# Substitutions in a minibinder against an IrrE N-terminal-like domain

The target is an IrrE N-terminal-like domain-containing protein from Thermoprotei.

Target sequence: MSNSSMPEEIVRAYAVYLIVKRDSEKALSVLSRYYGILTPRIRIGLPKKHSKALGCYDPVKKTICLRSSEEYGNPFVVLHEYYHHLRNSRREYPGNEKYANRYALKSIMYFKELVRTGIRLDKVFDSL

Starting minibinder sequence: QIDEERVKEVERLMIKYLEENGYEVIEVEEFVLPNENGEERVQMVFMVDDGDEDDPEPVFIVKIDADGNAYYISGSGFEEVPFSEVFASLSLAQ

This is the structural model for those sequences.
Amino acid sequence: MSNSSMPEEIVRAYAVYLIVKRDSEKALSVLSRYYGILTPRIRIGLPKKHSKALGCYDPVKKTICLRSSEEYGNPFVVLHEYYHHLRNSRREYPGNEKYANRYALKSIMYFKELVRTGIRLDKVFDSL
Amino acid sequence: QIDEERVKEVERLMIKYLEENGYEVIEVEEFVLPNENGEERVQMVFMVDDGDEDDPEPVFIVKIDADGNAYYISGSGFEEVPFSEVFASLSLAQ
Repeated sequence: MSNSSMPEEIVRAYAVYLIVKRDSEKALSVLSRYYGILTPRIRIGLPKKHSKALGCYDPVKKTICLRSSEEYGNPFVVLHEYYHHLRNSRREYPGNEKYANRYALKSIMYFKELVRTGIRLDKVFDSL
Repeated sequence: QIDEERVKEVERLMIKYLEENGYEVIEVEEFVLPNENGEERVQMVFMVDDGDEDDPEPVFIVKIDADGNAYYISGSGFEEVPFSEVFASLSLAQ
């Protein structure tokens, strides 16, 4: 039996659901509890050196910084930056942009698969 | 309102140029994002196979605003550039 009461794919899908509903702070908290790491902060506003980016991660302050309100509800960008936090917190995670992109995209695909199953979505998330 | 014909046009152009440049498009994930003014943008994420089995599949991202303007999202640092710059670059490889 796995050590988690919920598969990682379901937790990541729930995080996508929360981000789309603009509850991104809760999404980060849910993910961080699952991985057993500190919940990163999230804010709108970029450091000067990253002013053209959509988002970035500050590993010292453990903060996800987003360019705008649009990106705050963008599960791809939020989860891309969360992967950098996960890697900063757990050394076994690979450390390049392709892995962050894969993490974000796979999480979105998990969510869309759950949505495709329709009326069971709220039952799944209520068990979390 | 999002112009659905424009979205499909951009998707077809992007798939065509990715495949002409040696990528196999595996998946296209599309979703709608609100912006600060309540105007929506469409984001399309293209996952491709470039033949490298050791690394995760490359991802290419395009956003299209309500006026039909398209933007490519650079992989390094998530920088938005006009799609015409990406489109011209891809066509030069033909």

All structures and binding effects here are model predictions, and experiments might show otherwise.

1. F31L/Q43N, in the binder's first and second strands, left predicted affinity about the same. Leucine lay against target P75 and I108 as phenylalanine had, and asparagine preserved glutamine's hydrogen bond to target N74. Each smaller side chain apparently could do its predecessor's job. The starting design remained the running best.

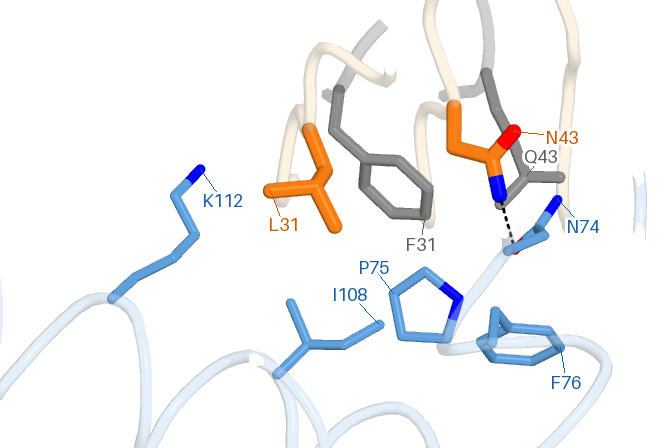
F31L/Q43N near target N74, P75 and I108, with old side chains in gray, new ones in orange and target residues in blue. Dashes in these pictures mark polar contacts in a single prediction; the discussion ignores those that don't recur across predictions.

2. With E36D/I73T, in a loop and the fourth strand, predicted affinity hardly moved. Binder E36 had only grazed target S68 and S69, whereas aspartate formed a salt bridge with target R22 and a hydrogen bond to S69. Threonine largely gave up isoleucine's contact with target L54, and binder D55 lost its salt bridge to target K98. Gains and losses may have cancelled, and neither substitution was kept.

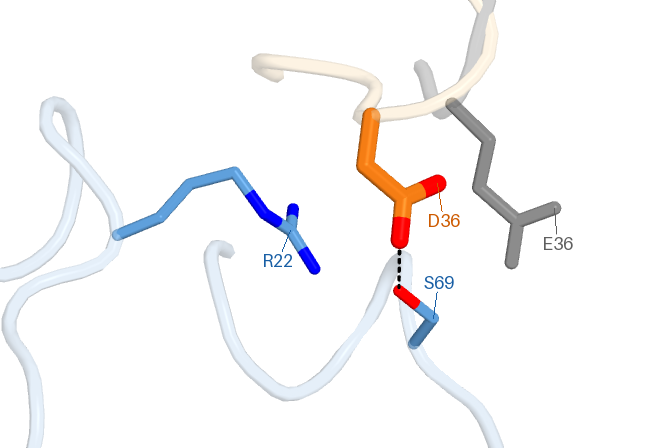
E36D beside target R22 and S69, with the old binder laid onto the new pose.

3. The loop substitutions E36N/D50W lowered predicted affinity. Asparagine hydrogen-bonded to target S69 and rested against target E70, while tryptophan found no lasting contact in place of an aspartate at the fringe of target K98. Removing negative charge near that lysine may have been costly, but the contacts give no clear explanation. The variant was discarded.

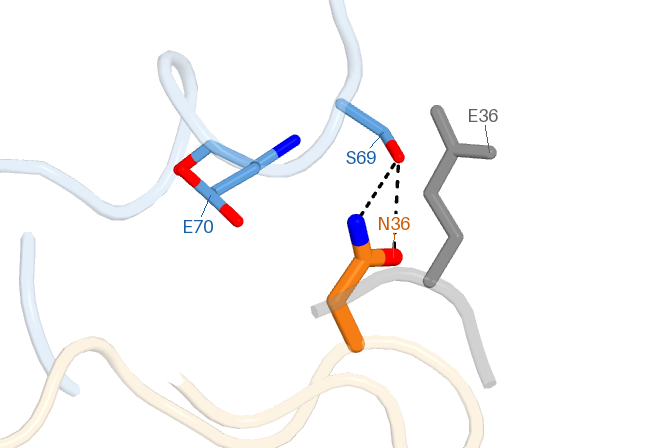
E36N beside target S69 and E70, with the old binder laid onto the new pose.

4. Predicted affinity was far lower for E29R/R41K, in the first and second strands. Binder E29 had lain across target L105 and M109 and paired with target K112, while binder R41 had paired with target E70. The variant could not be placed reliably on the target, so its contacts are unknown. Repulsion between the new arginine and K112 is plausible, though the shorter reach of lysine at 41 could also have mattered. Both were dropped.

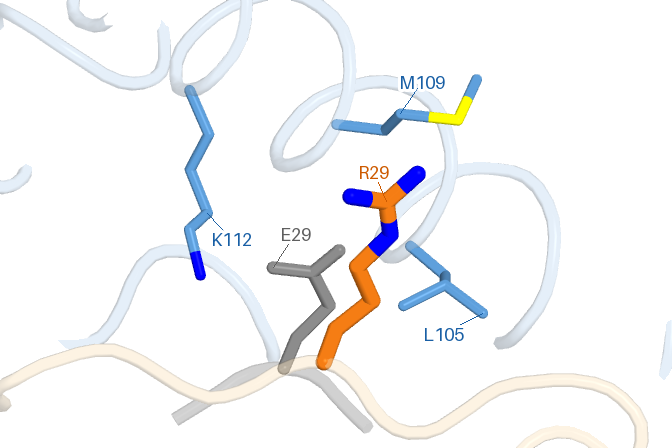
E29R with target L105, M109 and K112.

5. G75N, in a loop, made no appreciable difference to predicted affinity. The glycine had just brushed target E97, and the asparagine engaged nothing consistently, so its amide seems to have found no partner. A hydrogen bond appeared elsewhere, between binder E36 and target S69, but the running best stood.

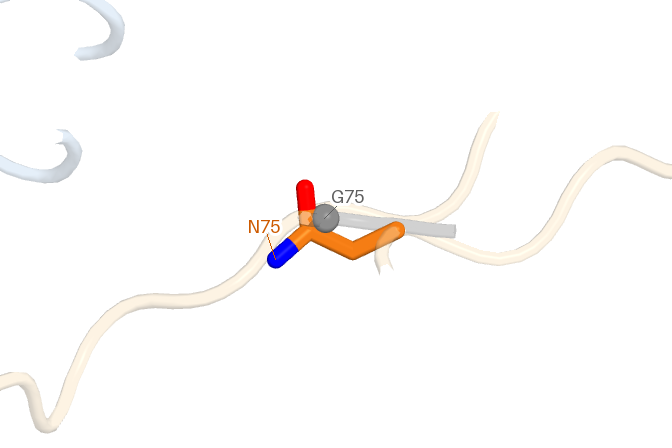
G75N, with no target residue near enough to be drawn.

6. R41T/D55N, in the second strand and a loop, gave lower predicted affinity. Short, neutral threonine lost arginine's salt bridge to target E70, and asparagine lost aspartate's to target K98. Binder K63 also parted from target E71. New pairings, of binder D50 with target K98 and binder E80 with target R67, apparently did not compensate, and the variant was set aside.

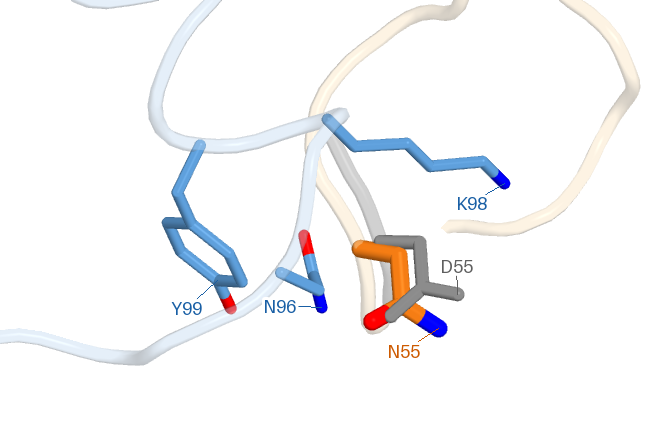
D55N near target N96, K98 and Y99.

7. For F31L/V45L, in the first and second strands, predicted affinity was higher. Binder L31 stayed against target P75 but lost the contact with I108. Binder L45 met target F76 and L105, as valine had, and its extra carbon may have filled the space beside these hydrophobic helix residues more completely. F31L had been part of a neutral pair in variant 1, which hints at V45L, but neither was tried alone. Both entered the running best.

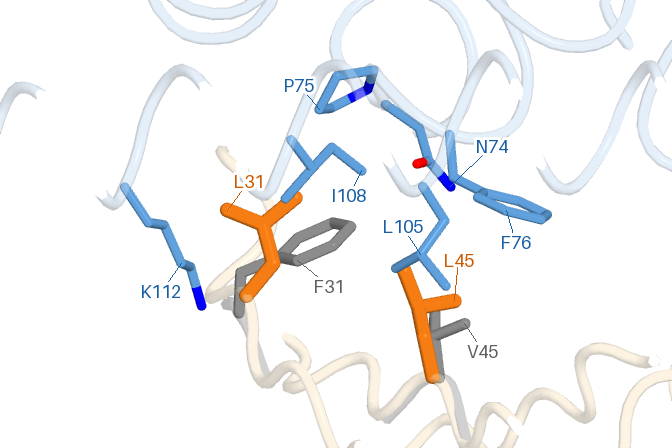
F31L/V45L against target P75, F76, L105 and I108.

8. The loop substitution P56D reduced predicted affinity. The proline had nestled against target K98, Y99 and R102, whereas aspartate made only glancing contact with K98. A negative charge might seem suited to these basic neighbours, but no salt bridge formed. The ring's nonpolar surface, and perhaps its restraint of the loop, appeared to be worth more, and proline stayed.

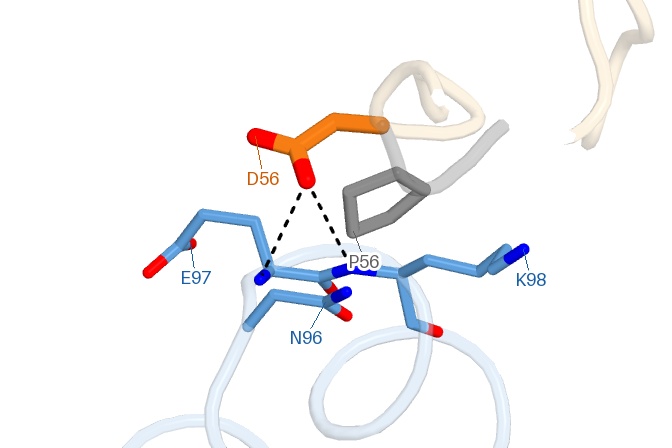
P56D near target N96, E97 and K98, with the old binder laid onto the new pose.

9. Predicted affinity fell with E30D/P56V, in the first strand and a loop. Aspartate kept the backbone hydrogen bond that binder E30 had made to target K112 and added a salt bridge to it. Valine settled against target E97, abandoning proline's contacts with target K98, Y99 and R102. Together with variant 8, this suggests that nonpolar character alone may not replace the ring, although the valine's effect was not isolated. Neither was retained.

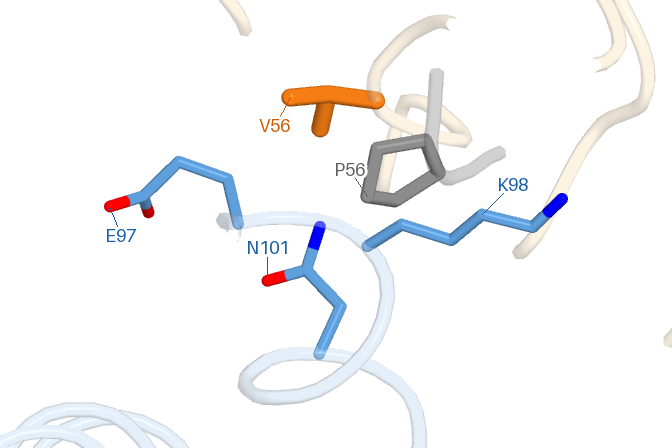
P56V near target E97, K98 and N101, with the old binder laid onto the new pose.

10. D54E/E79D, both in loops, produced far lower predicted affinity. Glutamate at 54 lost the aspartate's marginal contact with target Y99, while aspartate at 79 still lay against target K52. Both substitutions conserved charge and altered length by a single methylene group. The contacts do not account for so large a drop, and the variant was rejected.

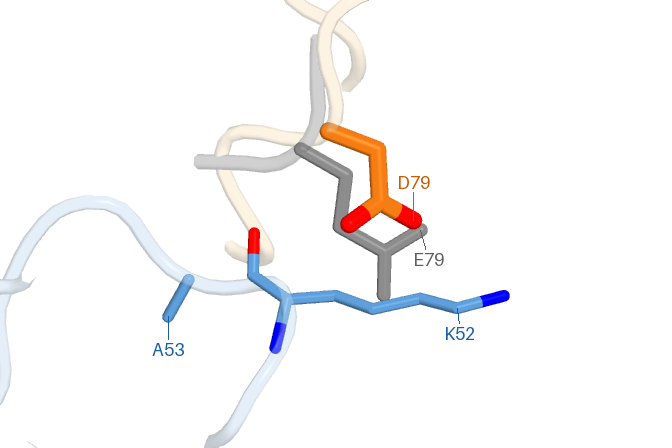
E79D beside target K52 and A53.

11. L45E/K63M, in the second and third strands, had lower predicted affinity than the running best. Glutamate still adjoined target F76 and L105, but put a charge against hydrophobic side chains, where shedding water is costly. Methionine could not reproduce lysine's salt bridges to target E70 and E71 and only skimmed target N74. Either mismatch could explain the result, and both substitutions were discarded.

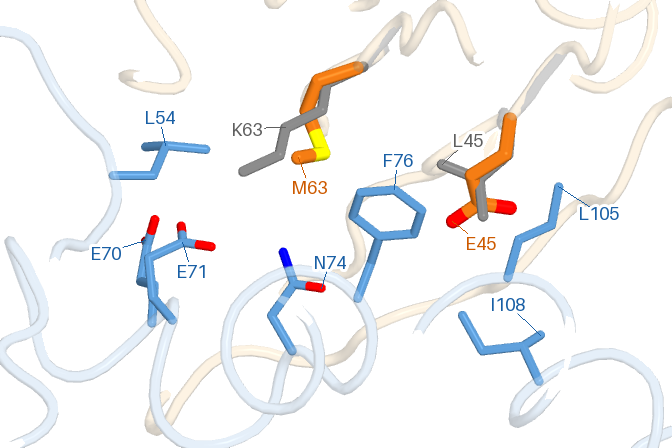
L45E/K63M among target E70, E71, N74, F76 and L105.

12. Predicted affinity was essentially unchanged by E29M, in the first strand. Methionine gave up the salt bridge to target K112 but lay along target L105, I108, M109 and K112, while binder E27 lost touch with M109. The salt bridge therefore seemed replaceable by nonpolar contact, and its loss alone is unlikely to explain variant 4. The running best kept its glutamate.

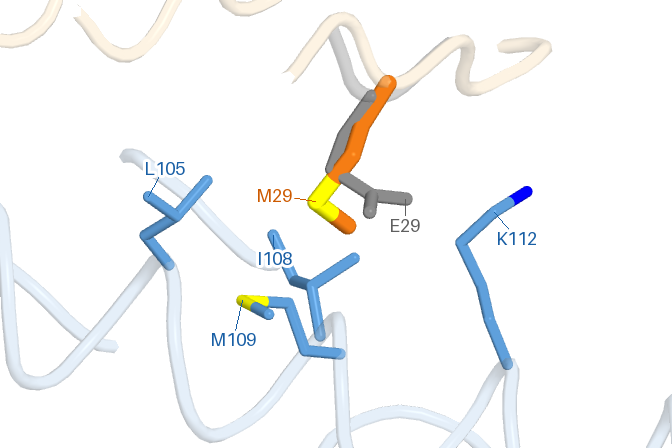
E29M against target L105, I108, M109 and K112.

13. With the adjacent loop substitutions P56R/E57Q, predicted affinity was lower. Arginine lost proline's fit against target K98, Y99 and R102, remaining only at the edge of K98, and glutamine lost glutamate's salt bridge to R102. Binder D55 also drew away from K98. Making the loop more positive probably suited this basic patch poorly, and the pair was not adopted.

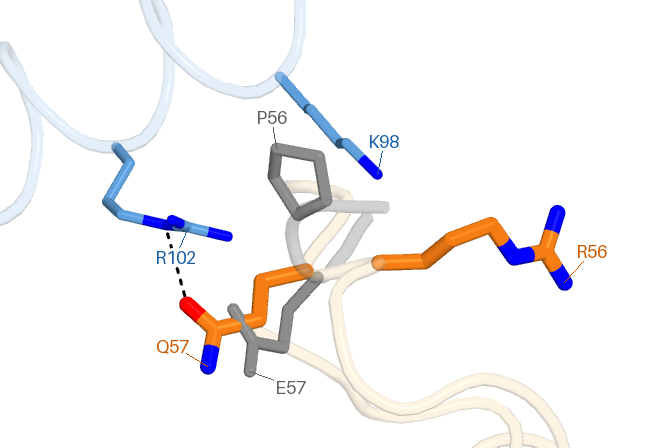
P56R/E57Q near target K98 and R102, with the old binder laid onto the new pose.

14. S76V, in a loop, raised predicted affinity. Neither serine nor valine held a persistent contact with the target. Elsewhere, binder E36 came against target R22, binder L31 left target P75, and binder R41 and K63 approached the similarly charged target R67. These shifts do not readily explain the gain, although β-branched valine may have restricted the loop's shape. The variant became the running best.

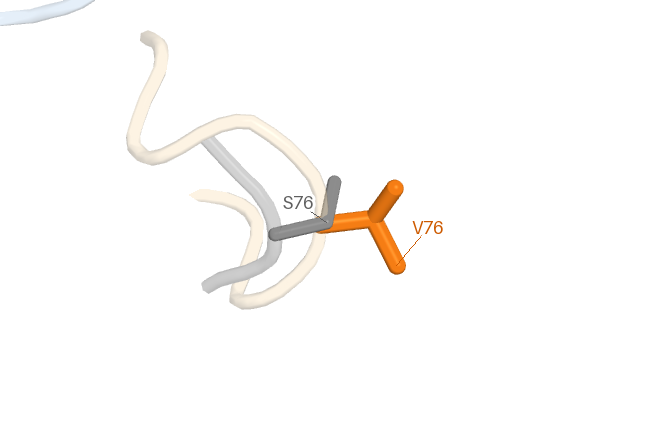
S76V, with no target residue near enough to be drawn.

15. Q43H/G77F, in the second strand and a loop, resulted in lower predicted affinity. Histidine lost glutamine's hydrogen bond to target N74, and phenylalanine, for all its bulk, only grazed target A53 as glycine had. Binder L33 also lost contact with target E70, and binder P34 with target V20 and G73. The variant seems to have surrendered useful contacts for little return, and it was dropped.

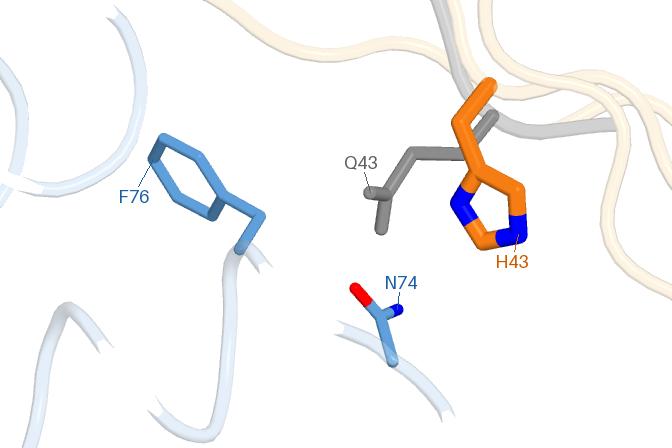
Q43H beside target N74 and F76.

16. Predicted affinity was higher with P34I/G77H, in the first strand and a loop. Isoleucine left proline's place against target V20 and G73 and made only light contact with target R22, S69 and E70. Histidine, replacing a glycine at the margin of target A53, hydrogen-bonded to target E81 and E97. Binder V76 also gained a backbone hydrogen bond with target L54. Imidazole can donate hydrogen bonds to carboxylates, as the phenyl ring in variant 15 could not, making histidine a plausible but unproven source of the gain. Both substitutions joined the running best.

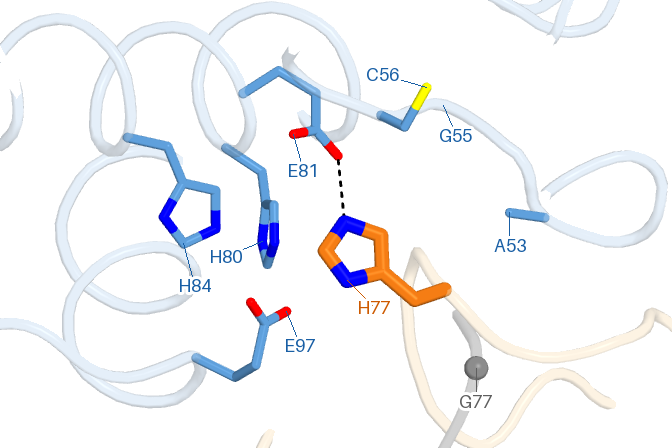
G77H among target A53, H80, E81, H84 and E97.

17. E36P/G68N, in a loop and the fourth strand, left predicted affinity far lower. Proline lay against target R22, whereas glutamate had rested on target S68, and position 68 of the binder stayed clear of the target with either side chain. Binder V76 lost its contacts with target F76 and V77. Introducing proline and removing glycine both restrict the backbone, so strain is a possible cause that the contacts cannot confirm. Neither was carried forward.

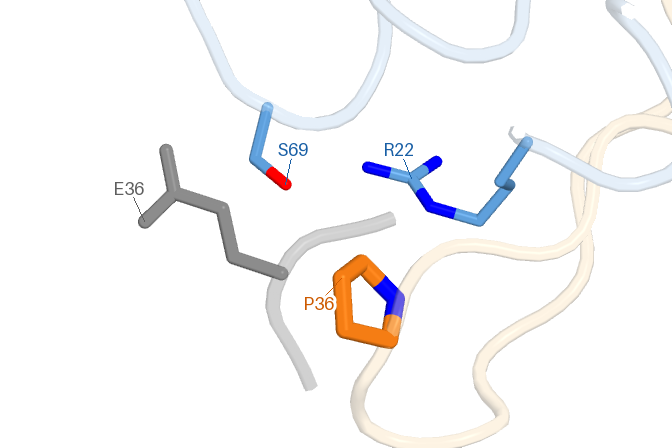
E36P near target R22 and S69, with the old binder laid onto the new pose.

18. L31V/Q43S, in the first and second strands, lowered predicted affinity. Valine preserved leucine's contacts with target P75 and I108, but serine lost the hydrogen bond to target N74, probably for lack of reach. Binder E80 also lost its salt bridge to target R67. Variants 1 and 15 fit the idea that position 43 is best served by an amide, though each changed another residue too. The running best was retained.

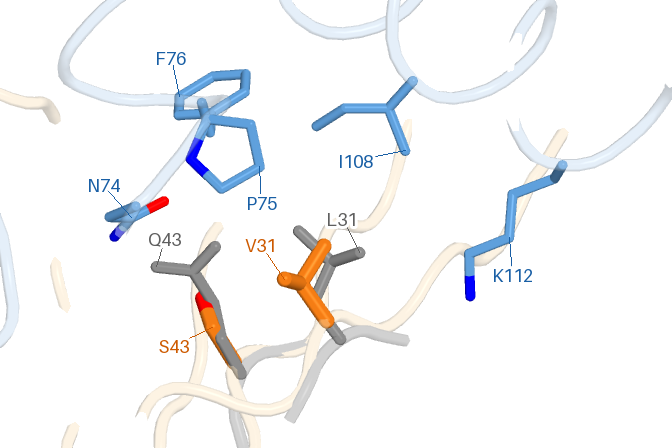
L31V/Q43S near target N74, P75 and I108.

The best design overall was variant 16, which carried F31L/P34I/V45L/S76V/G77H relative to the start. Its predicted affinity was far higher than the starting design's, and its interface was modelled with confidence.

Final sequence: QIDEERVKEVERLMIKYLEENGYEVIEVEELVLINENGEERVQMLFMVDDGDEDDPEPVFIVKIDADGNAYYISGVHFEEVPFSEVFASLSLAQ

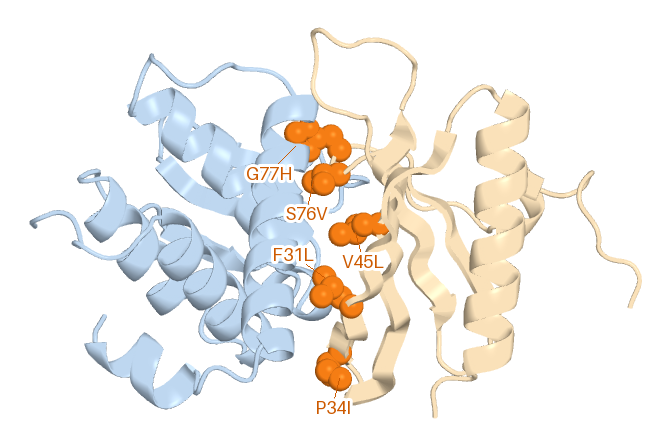
The final complex, with the target in pale blue, the binder in pale orange and side chains that differ from the start as orange spheres.

For this target, the predictions favor nonpolar strand residues over the hydrophobic helix surface: binder L45, M47, V59 and I61 covering target F76 and L105, and binder L31 meeting target P75 and I108. Beside them, position 43 appears to want an amide that reaches target N74, while position 29 accepts glutamate or methionine.

Around this center, the predictions favor complementary charges, with binder R41 and K63 facing target E70 and E71, and binder D50, D55 and E57 facing target K98 and R102. Proline at binder position 56 was preferred in every comparison. In the later loop they favor valine at 76, which in the final design lay against target F76, V77 and H80, and a hydrogen-bond donor such as histidine at 77 for target E81 and E97.

The predictions argue against replacing binder P56, placing charge at 45, putting a positive residue opposite target K112, or neutralizing the charged pairs on either side of the center. They also advise caution with E36P/G68N and the seemingly conservative D54E/E79D. Most of these preferences rest on paired substitutions, so they are less certain for individual residues than for the combinations tried.